Q: The target is a DUF4250 domain-containing protein from the Terrabacteria group. Its sequence is: MDKDTLLKMDSYMALSIVNMKLRDEFSSLEDFARYYNIEIKEIQHKLSEIGYEYDCRTNRFISMI

The starting binder is an antibody Fv, numbered sequentially along each chain: VH: QVQLVQSGAEVKKPGASVKVSCKAFGYTFTDYFMHWVRQAPGQGLEWVGWILAAFDVTKYAQKFQGRVTMTRDTSISTAYMELSRLRSDDTAVYYCARTSVSNRYAGFDVWGQGTMVTVSS VL: DIQMTQSPSSVSASVGDRVTIACRASQDIRYALNWYQQRPGKAPQLLIYAADTLESGVPSRFSGSGSGTDFTLTINSLQPEDFATYYCQQYDLFTSTFGGGTKLEIK

Predicted starting complex, target first:
């Protein structure tokens, strides 16, 4: 299951994969999450652990202070 | 038992394509990157690229961009590497090898037995 | 691209000797460095990952050290089965580069 793989993944690896997919294939986090059947909040929680949040203006997760 | 089993040796002419398979046993195929590494006779190891089966995402070494395609079939836990427009310097043993998604400092802990691809006129 | 420079390209040694193999990265890779052993006609086998962590089942006579750009594989008290070719590898999240290899031969 794609969700299980994402949740097991090292968070910096997950960040890179998610941002690559958002850049190349999906116009929003919602579209990404729907396609892979993953809850948006689970993606957001995982990446917030390393200080990254979704920026809808640029359609990618960016570092927050 | 964890293992990777590759398809058999291939002999090809210049300009042809080759497709090598790598079937995974004993682990969750989607939890690992699958890498491809080649080794020309008497030479060192050369990384070709990887595929992550869970997301159908690939990354290729610059040298192979445009000539290599990596795919997978998750229903049979099998990865594929296709190299096109073959030339004599593509003659090599092609290995598959896995790396865990859970540790970014992990090594390639399991390798296939290798597939000899010979390109000769 | 990161270049990995491995030295020496070959070394002759006797059983019982201590051998050191060096690997240098063209830029700081922190500890994203692996070591492999390859016997003739066989696939490579992982010895060490994360610069200094021994893979399960690998004899303790193998050790790795270093960080940043300069890395070392040390084999203490060489055994007959250790005569092989050794490769270092930089591996980050998305790309990999192998060193040129070091062939360890019996003297």
């Amino acid at each position: 299951m794609d969700k299980d793989t994402l949740l097991k993944m090292d968070s910096y690896m997950a960040l890179s994969i998610v941002n690559m997919k958002l850049r190349d294939e999906f116009s929003s986090l919602e579209d990404f999450a729907r396609y892979y059947n993953i809850e948006i909040k689970e993606i957001q929680h995982k990446l917030s652990e390393i200080g990254y949040e979704y920026d809808c203006r640029t359609n990618r997760f960016i570092s927050m202070i | 038992q964890v293992q990777l089993v590759q398809s058999g040796a291939e002999v090809k002419k210049p300009g042809a394509s080759v497709k090598v398979s790598c079937k995974a046993f004993g682990y969750t195929f989607t939890d690992y990157f699958m890498h491809w590494v080649r080794q020309a006779p008497g030479q060192g190891l050369e990384w070709v690229g990887w595929i992550l089966a869970a997301f159908d995402v690939t990354k290729y070494a610059q040298k192979f961009q445009g000539r290599v395609t990596m795919t997978r079939d998750t229903s049979i836990s099998t990865a594929y590497m296709e190299l096109s427009r073959l030339r004599s310097d593509d003659t090599a043993v092609y290995y598959c090898a896995r790396t865990s998604v859970s540790n970014r400092y992990a090594g390639f802990d399991v390798w296939g037995q290798g597939t000899m691809v010979t390109v000769s006129s | 691209d990161i270049q990995m420079t491995q030295s020496p390209s070959s070394v002759s040694a006797s059983v019982g000797d201590r051998v050191t193999i060096a690997c240098r990265a063209s830029q700081d890779i922190r500890y994203a460095l692996n070591w492999y052993q390859q016997r003739p006609g066989k696939a490579p086998q992982l010895l060490i990952y994360a610069a200094d962590t021994l893979e399960s089942g690998v004899p303790s006579r193998f050790s790795g050290s270093g960080s940043g750009t300069d890395f070392t594989l040390t084999i203490n008290s060489l055994q007959p089965e250790d005569f092989a070719t050794y490769y270092c590898q930089q591996y980050d999240l998305f790309t990999s580069t192998f060193g040129g290899g070091t062939k360890l031969e019996i003297k």

What is the site like?

A: It is mostly helical, with hydrophobic residues such as L6, M13, I17 and Y36, charged ones such as K8 and K21, and a loop holding M9 and D10. Every structure and binding effect described here is a computer prediction, not a measurement.

Q: How does the starting design sit on it?

A: Binder residues carry a VH or VL label; unlabelled residues are the target's. VH F55 lies against L6, I17 and Y36, and VH D31 forms a salt bridge with K8. VH V101 meets the loop, while VH R104 and VL L93 cover Y12 and M13. This design is the baseline until a mutant improves on it.

Q: What does F to H at position 55 of VH do?

A: Predicted affinity stays about level, so the baseline stands. This CDR-H2 residue leaves L6, I17 and Y36 and loses its backbone hydrogen bond to K21. Histidine instead rests on M1 and D2 and hydrogen-bonds to their backbone, which may offset the loss.

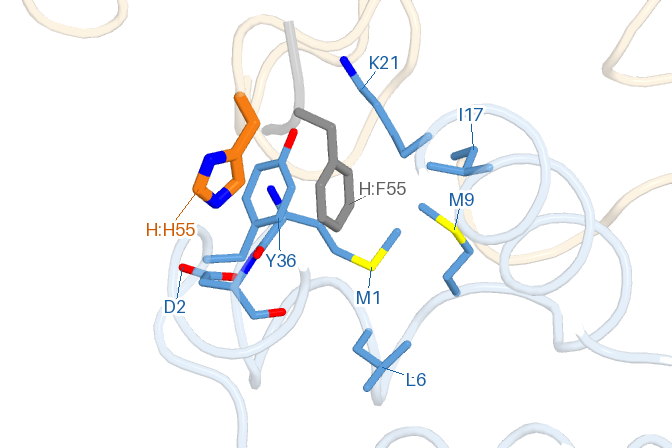
VH F to H at position 55 near target M1, D2, L6, I17 and Y36, with the old side chain gray, the new one orange and target residues blue. Here and below, any dashes link polar atoms that lie close in one sampled model; only those that persist from model to model count as bonds in the text.

Q: And L to W at position 52 of VH?

A: Predicted affinity falls. The CDR-H2 leucine only grazes M9 and I17, and the mutant cannot be placed reliably on the target. Tryptophan may be too bulky, but there are no contacts to confirm that.

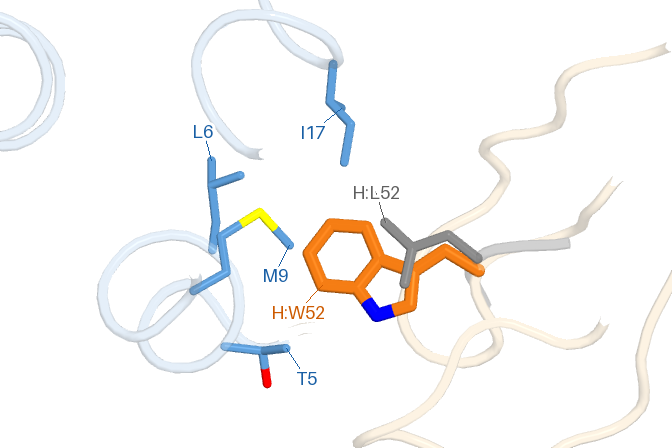
VH L to W at position 52, with target T5, L6, M9 and I17.

Q: What about L to D at position 52 of VH?

A: Predicted affinity falls sharply, again without a dependable pose. A charge beside the hydrophobic M9 and I17 is plausibly costly to bury. Leucine stays.

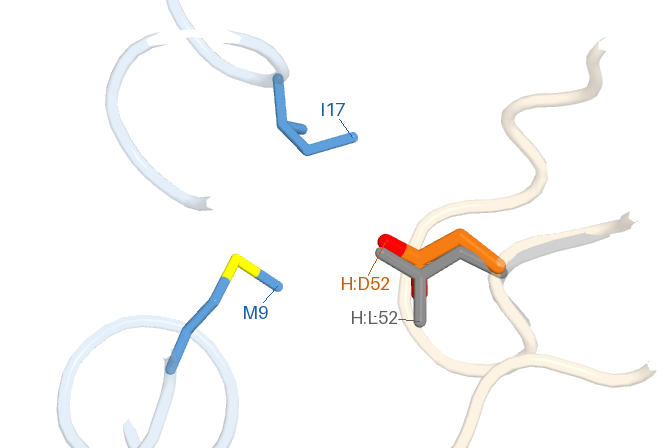
VH L to D at position 52, laid onto the baseline's pose beside target M9 and I17.

Q: How does V to Y at position 101 of VH fare?

A: There is little change in predicted affinity, and valine remains. In CDR-H3, tyrosine keeps the M9 contact and the backbone-to-backbone hydrogen bond with D10, and also reaches T5 and K8. VH W50 gains M20 while VH D31 stops packing against K8, and the broader contact brings no clear benefit.

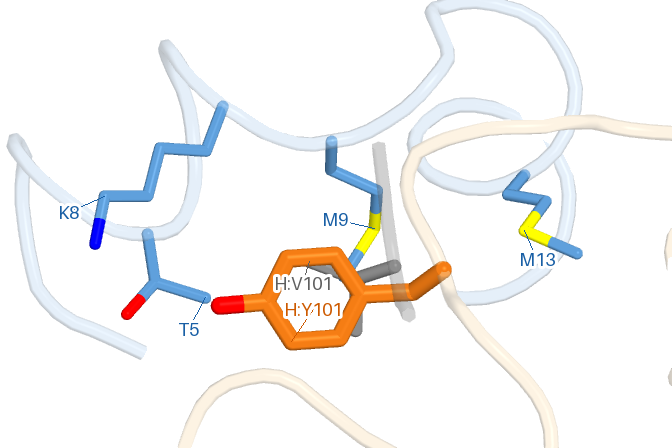
VH V to Y at position 101, with target T5, K8, M9 and M13.

Q: What happens with F to W at position 94 of VL?

A: Predicted affinity holds steady, so the edit is set aside. The larger ring in CDR-L3 keeps S16 and extends to M20, apparently to little effect.

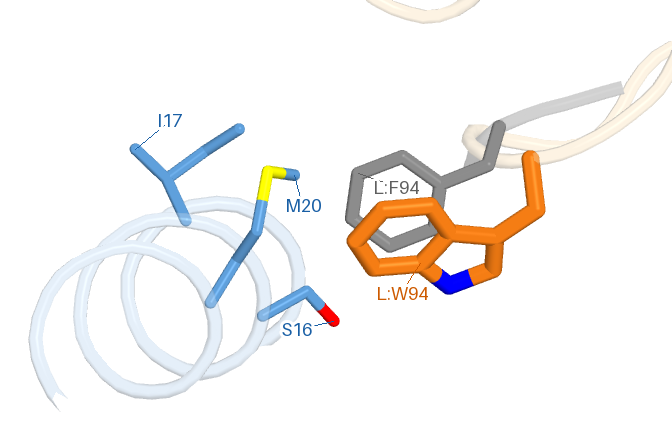
VL F to W at position 94, with target S16, I17 and M20.

Q: And F to G at position 33 of VH?

A: Predicted affinity hardly moves, and the baseline keeps phenylalanine. Removing this CDR-H1 ring uncovers M13, but VH V101 now contacts that methionine, which may compensate.

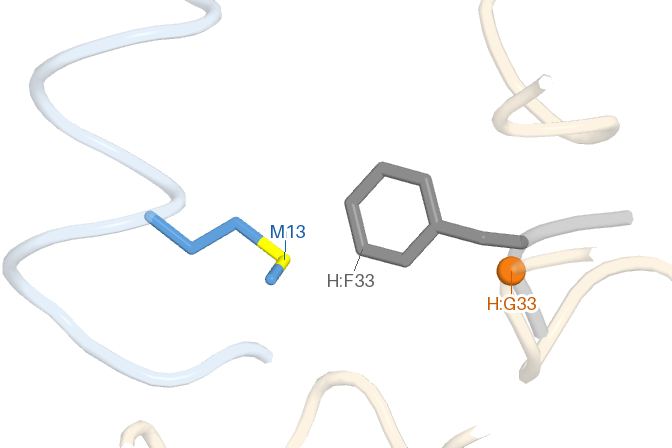
VH F to G at position 33, with target M13.

Q: One mutant combines V to F at position 57 and S to L at position 102, both in VH. What follows?

A: Predicted affinity rises, and this mutant becomes the baseline. In CDR-H2, valine touches M20 and K21, whereas phenylalanine lies against I17, K21 and Y36. In CDR-H3, serine only skims K8, M9 and D10, whereas leucine settles against K8. Both probably bury more nonpolar surface, though neither can take the credit alone. The gain comes despite like charges approaching: VH D31 near D2, and VH K59 near R23.

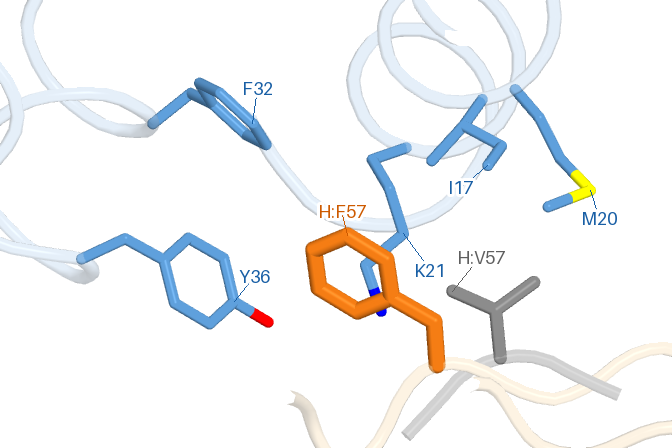
VH V to F at position 57, with target I17, M20, K21, F32 and Y36.

Q: What does N to D at position 103 of VH do?

A: It leaves predicted affinity about the same and is not kept. Either side chain only brushes D10 and M13, so the new charge may be too peripheral to matter.

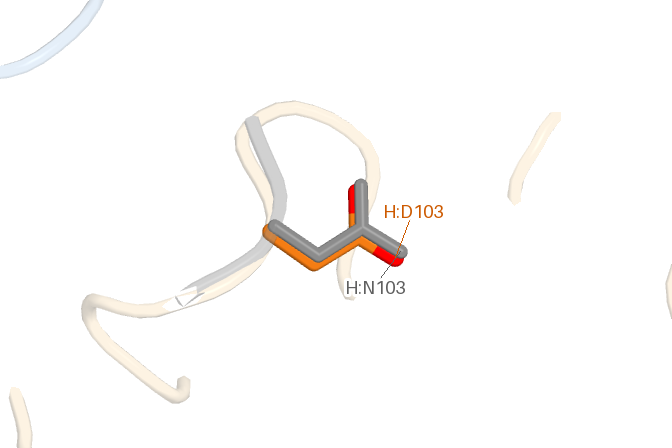
VH N to D at position 103, with no target residue close enough to draw.

Q: And V to R at position 101 of VH?

A: Here predicted affinity falls. Arginine retains the contacts with T5, M9 and D10 and adds a hydrogen bond to the T5 backbone. However, VH T30 loses its own hydrogen bond to T5, and VH D31 loses its salt bridge. A long, positive side chain near K8 may disturb more than it adds.

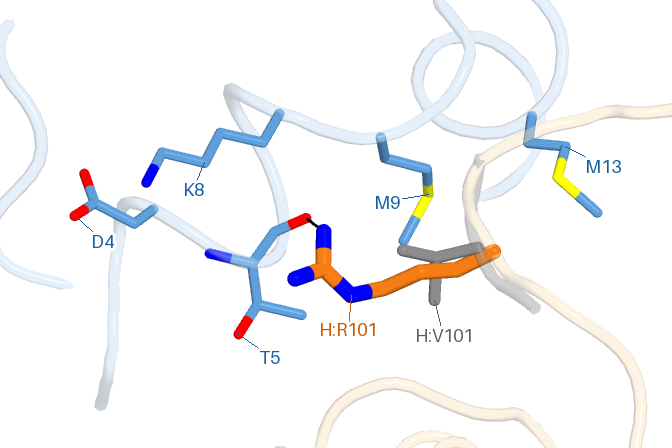
VH V to R at position 101, with target T5, K8 and M9.

Q: What about L to Y at position 52 together with R to L at position 104, both in VH?

A: Predicted affinity falls steeply, and no trustworthy pose emerges. In the baseline, VH L52 rests on M9, and VH R104 spans D10, Y12 and M13. The earlier losses at position 52 make tyrosine a suspect, but the two effects cannot be separated.

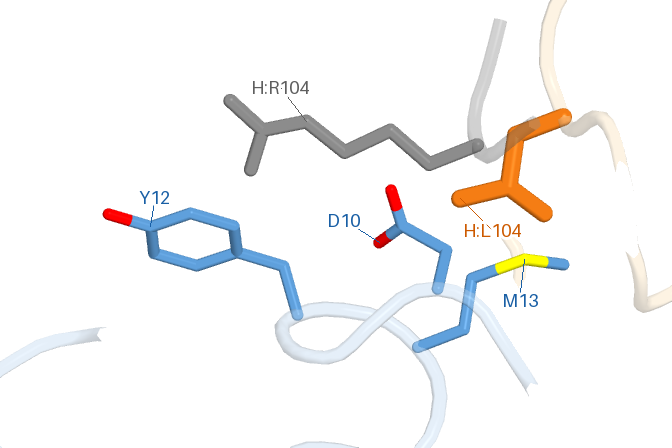
VH R to L at position 104, laid onto the baseline's pose beside target D10, Y12 and M13.

Q: How does F to P at position 55 of VH turn out?

A: Predicted affinity falls, so phenylalanine stays. Its ring covers M1, L6 and Y36 in this baseline, while proline meets D2 and Y36. Lost hydrophobic packing is a likely cause, and proline may also strain the loop.

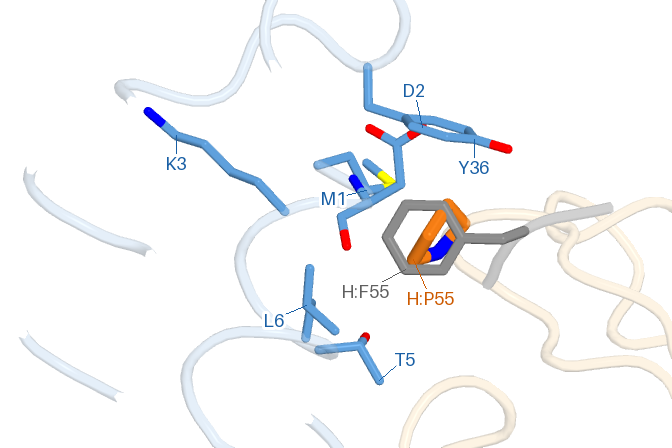
VH F to P at position 55, with target M1, D2, L6 and Y36.

Q: And D to S at position 56 of VH?

A: Predicted affinity is essentially unchanged, and the baseline holds. This CDR-H2 aspartate makes only glancing contact with Y36 and serine makes no lasting contact, so little seems to be at stake.

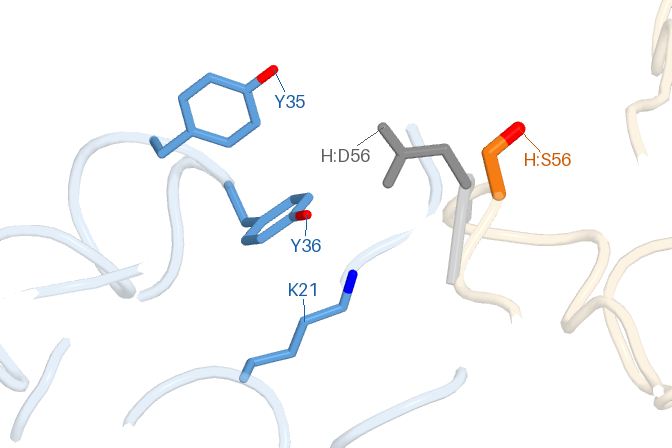
VH D to S at position 56, with target K21, Y35 and Y36.

Q: What comes of F to L at position 94 of VL?

A: Predicted affinity rises, and the edit joins the baseline. Phenylalanine sits against S16, while the smaller leucine scarcely reaches it. The contacts do not explain this gain.

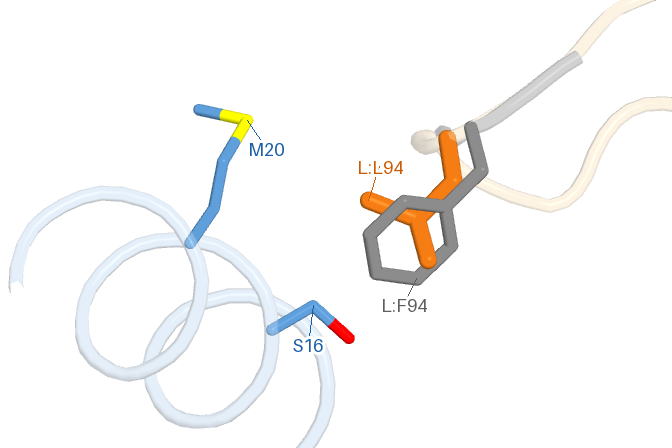
VL F to L at position 94, with target S16 and M20.

Q: What about V to P at position 101 of VH?

A: With proline, predicted affinity rises, making this mutant the baseline. The residue lets go of T5 but keeps M9 and the backbone hydrogen bond with D10. Proline restricts the backbone and may hold CDR-H3 in a shape suited to that bond. Elsewhere, VH D56 gains a hydrogen bond to Y36 and VH F57 reaches F32, although the salt bridge to K8 and the packing of VH L52 on M9 are lost.

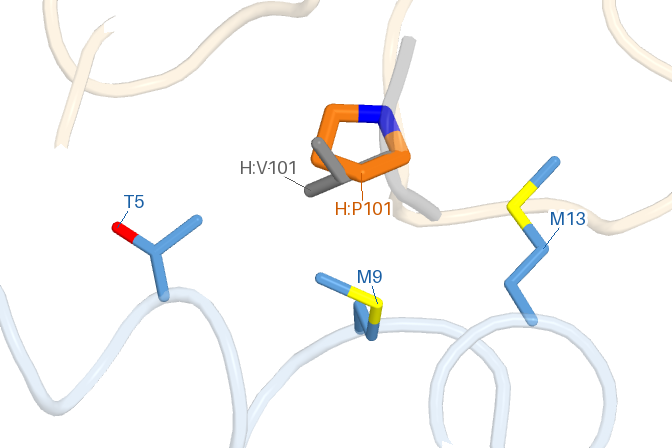
VH V to P at position 101, with target T5, M9 and M13.

Q: And T to N at position 30 with L to F at position 102, both in VH?

A: Predicted affinity falls, and neither edit is kept. In CDR-H1, threonine and asparagine both merely graze T5. Phenylalanine adds M9 to leucine's K8 contact, and VH D31 regains its salt bridge, but VH W50 loses I17. The contacts give no clear cause, and either edit could be responsible.

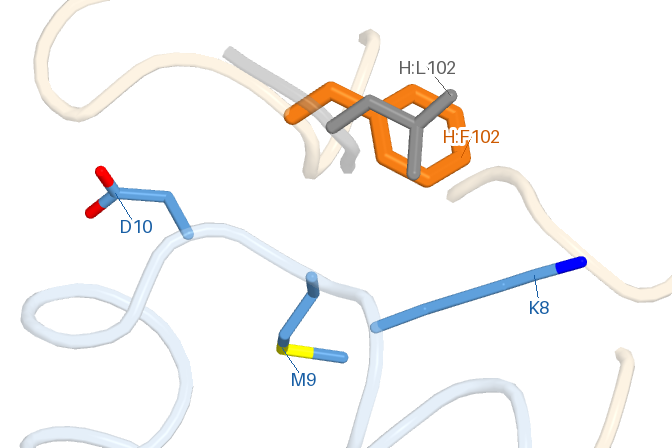
VH L to F at position 102, with target K8, M9 and D10.

Q: What does F to Y at position 55 of VH do?

A: Predicted affinity remains about equal, so phenylalanine is retained. It now contacts K3, L6, Y36 and I38. Tyrosine keeps L6 and Y36, trades the others for T5, and hydrogen-bonds to the backbone of T5 and L6, seemingly an even exchange.

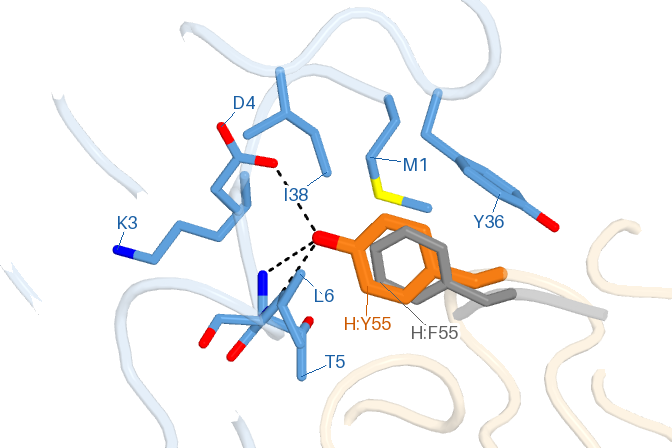
VH F to Y at position 55, with target K3, T5, L6, Y36 and I38.

Q: And F to I at position 57 of VH?

A: No real shift in predicted affinity appears, and the baseline stands. Isoleucine keeps I17, K21 and Y36 but not F32, and VH D56 loses its hydrogen bond to Y36. This suggests that hydrophobic bulk can serve here without a ring.

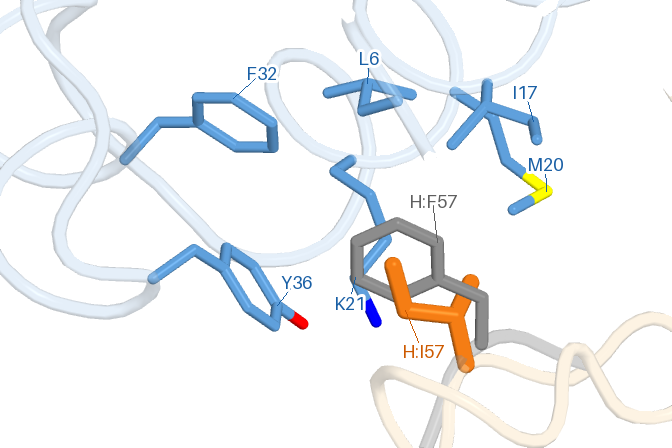
VH F to I at position 57, with target I17, K21, F32 and Y36.

Q: Which design is best overall?

A: It carries V to F at position 57, V to P at position 101 and S to L at position 102 in VH, plus F to L at position 94 in VL. Its predicted affinity is far above the starting design's, and its interface is modelled with moderate confidence. Its sequences are: VH: QVQLVQSGAEVKKPGASVKVSCKAFGYTFTDYFMHWVRQAPGQGLEWVGWILAAFDFTKYAQKFQGRVTMTRDTSISTAYMELSRLRSDDTAVYYCARTSPLNRYAGFDVWGQGTMVTVSS VL: DIQMTQSPSSVSASVGDRVTIACRASQDIRYALNWYQQRPGKAPQLLIYAADTLESGVPSRFSGSGSGTDFTLTINSLQPEDFATYYCQQYDLLTSTFGGGTKLEIK

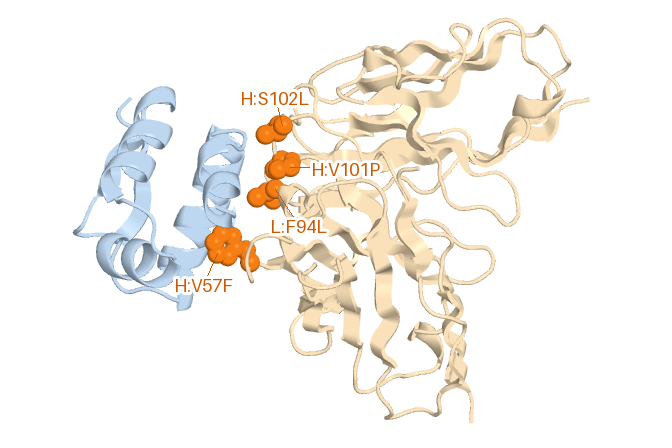
The whole final complex, with the target pale blue, the binder pale orange and side chains that differ from the start as orange spheres.

Q: So what does this target want from a binder?

A: The predictions favor hydrophobic cover of L6, I17 and Y36 by CDR-H2: an aromatic ring at VH position 55, and phenylalanine or isoleucine at VH position 57. In CDR-H3 they favor proline at position 101, against M9 and backbone-bonded to D10. Leucine at position 102 sits against K8, though its effect is never isolated. At VL position 94 they prefer leucine to a large ring, while VH F33, VH R104, VL Y91 and VL L93 cover Y12 and M13 between them.

They argue against tryptophan or aspartate in place of VH L52, and possibly tyrosine too, as well as proline at VH position 55 and arginine at VH position 101. Extra contacts alone do not reliably raise predicted affinity.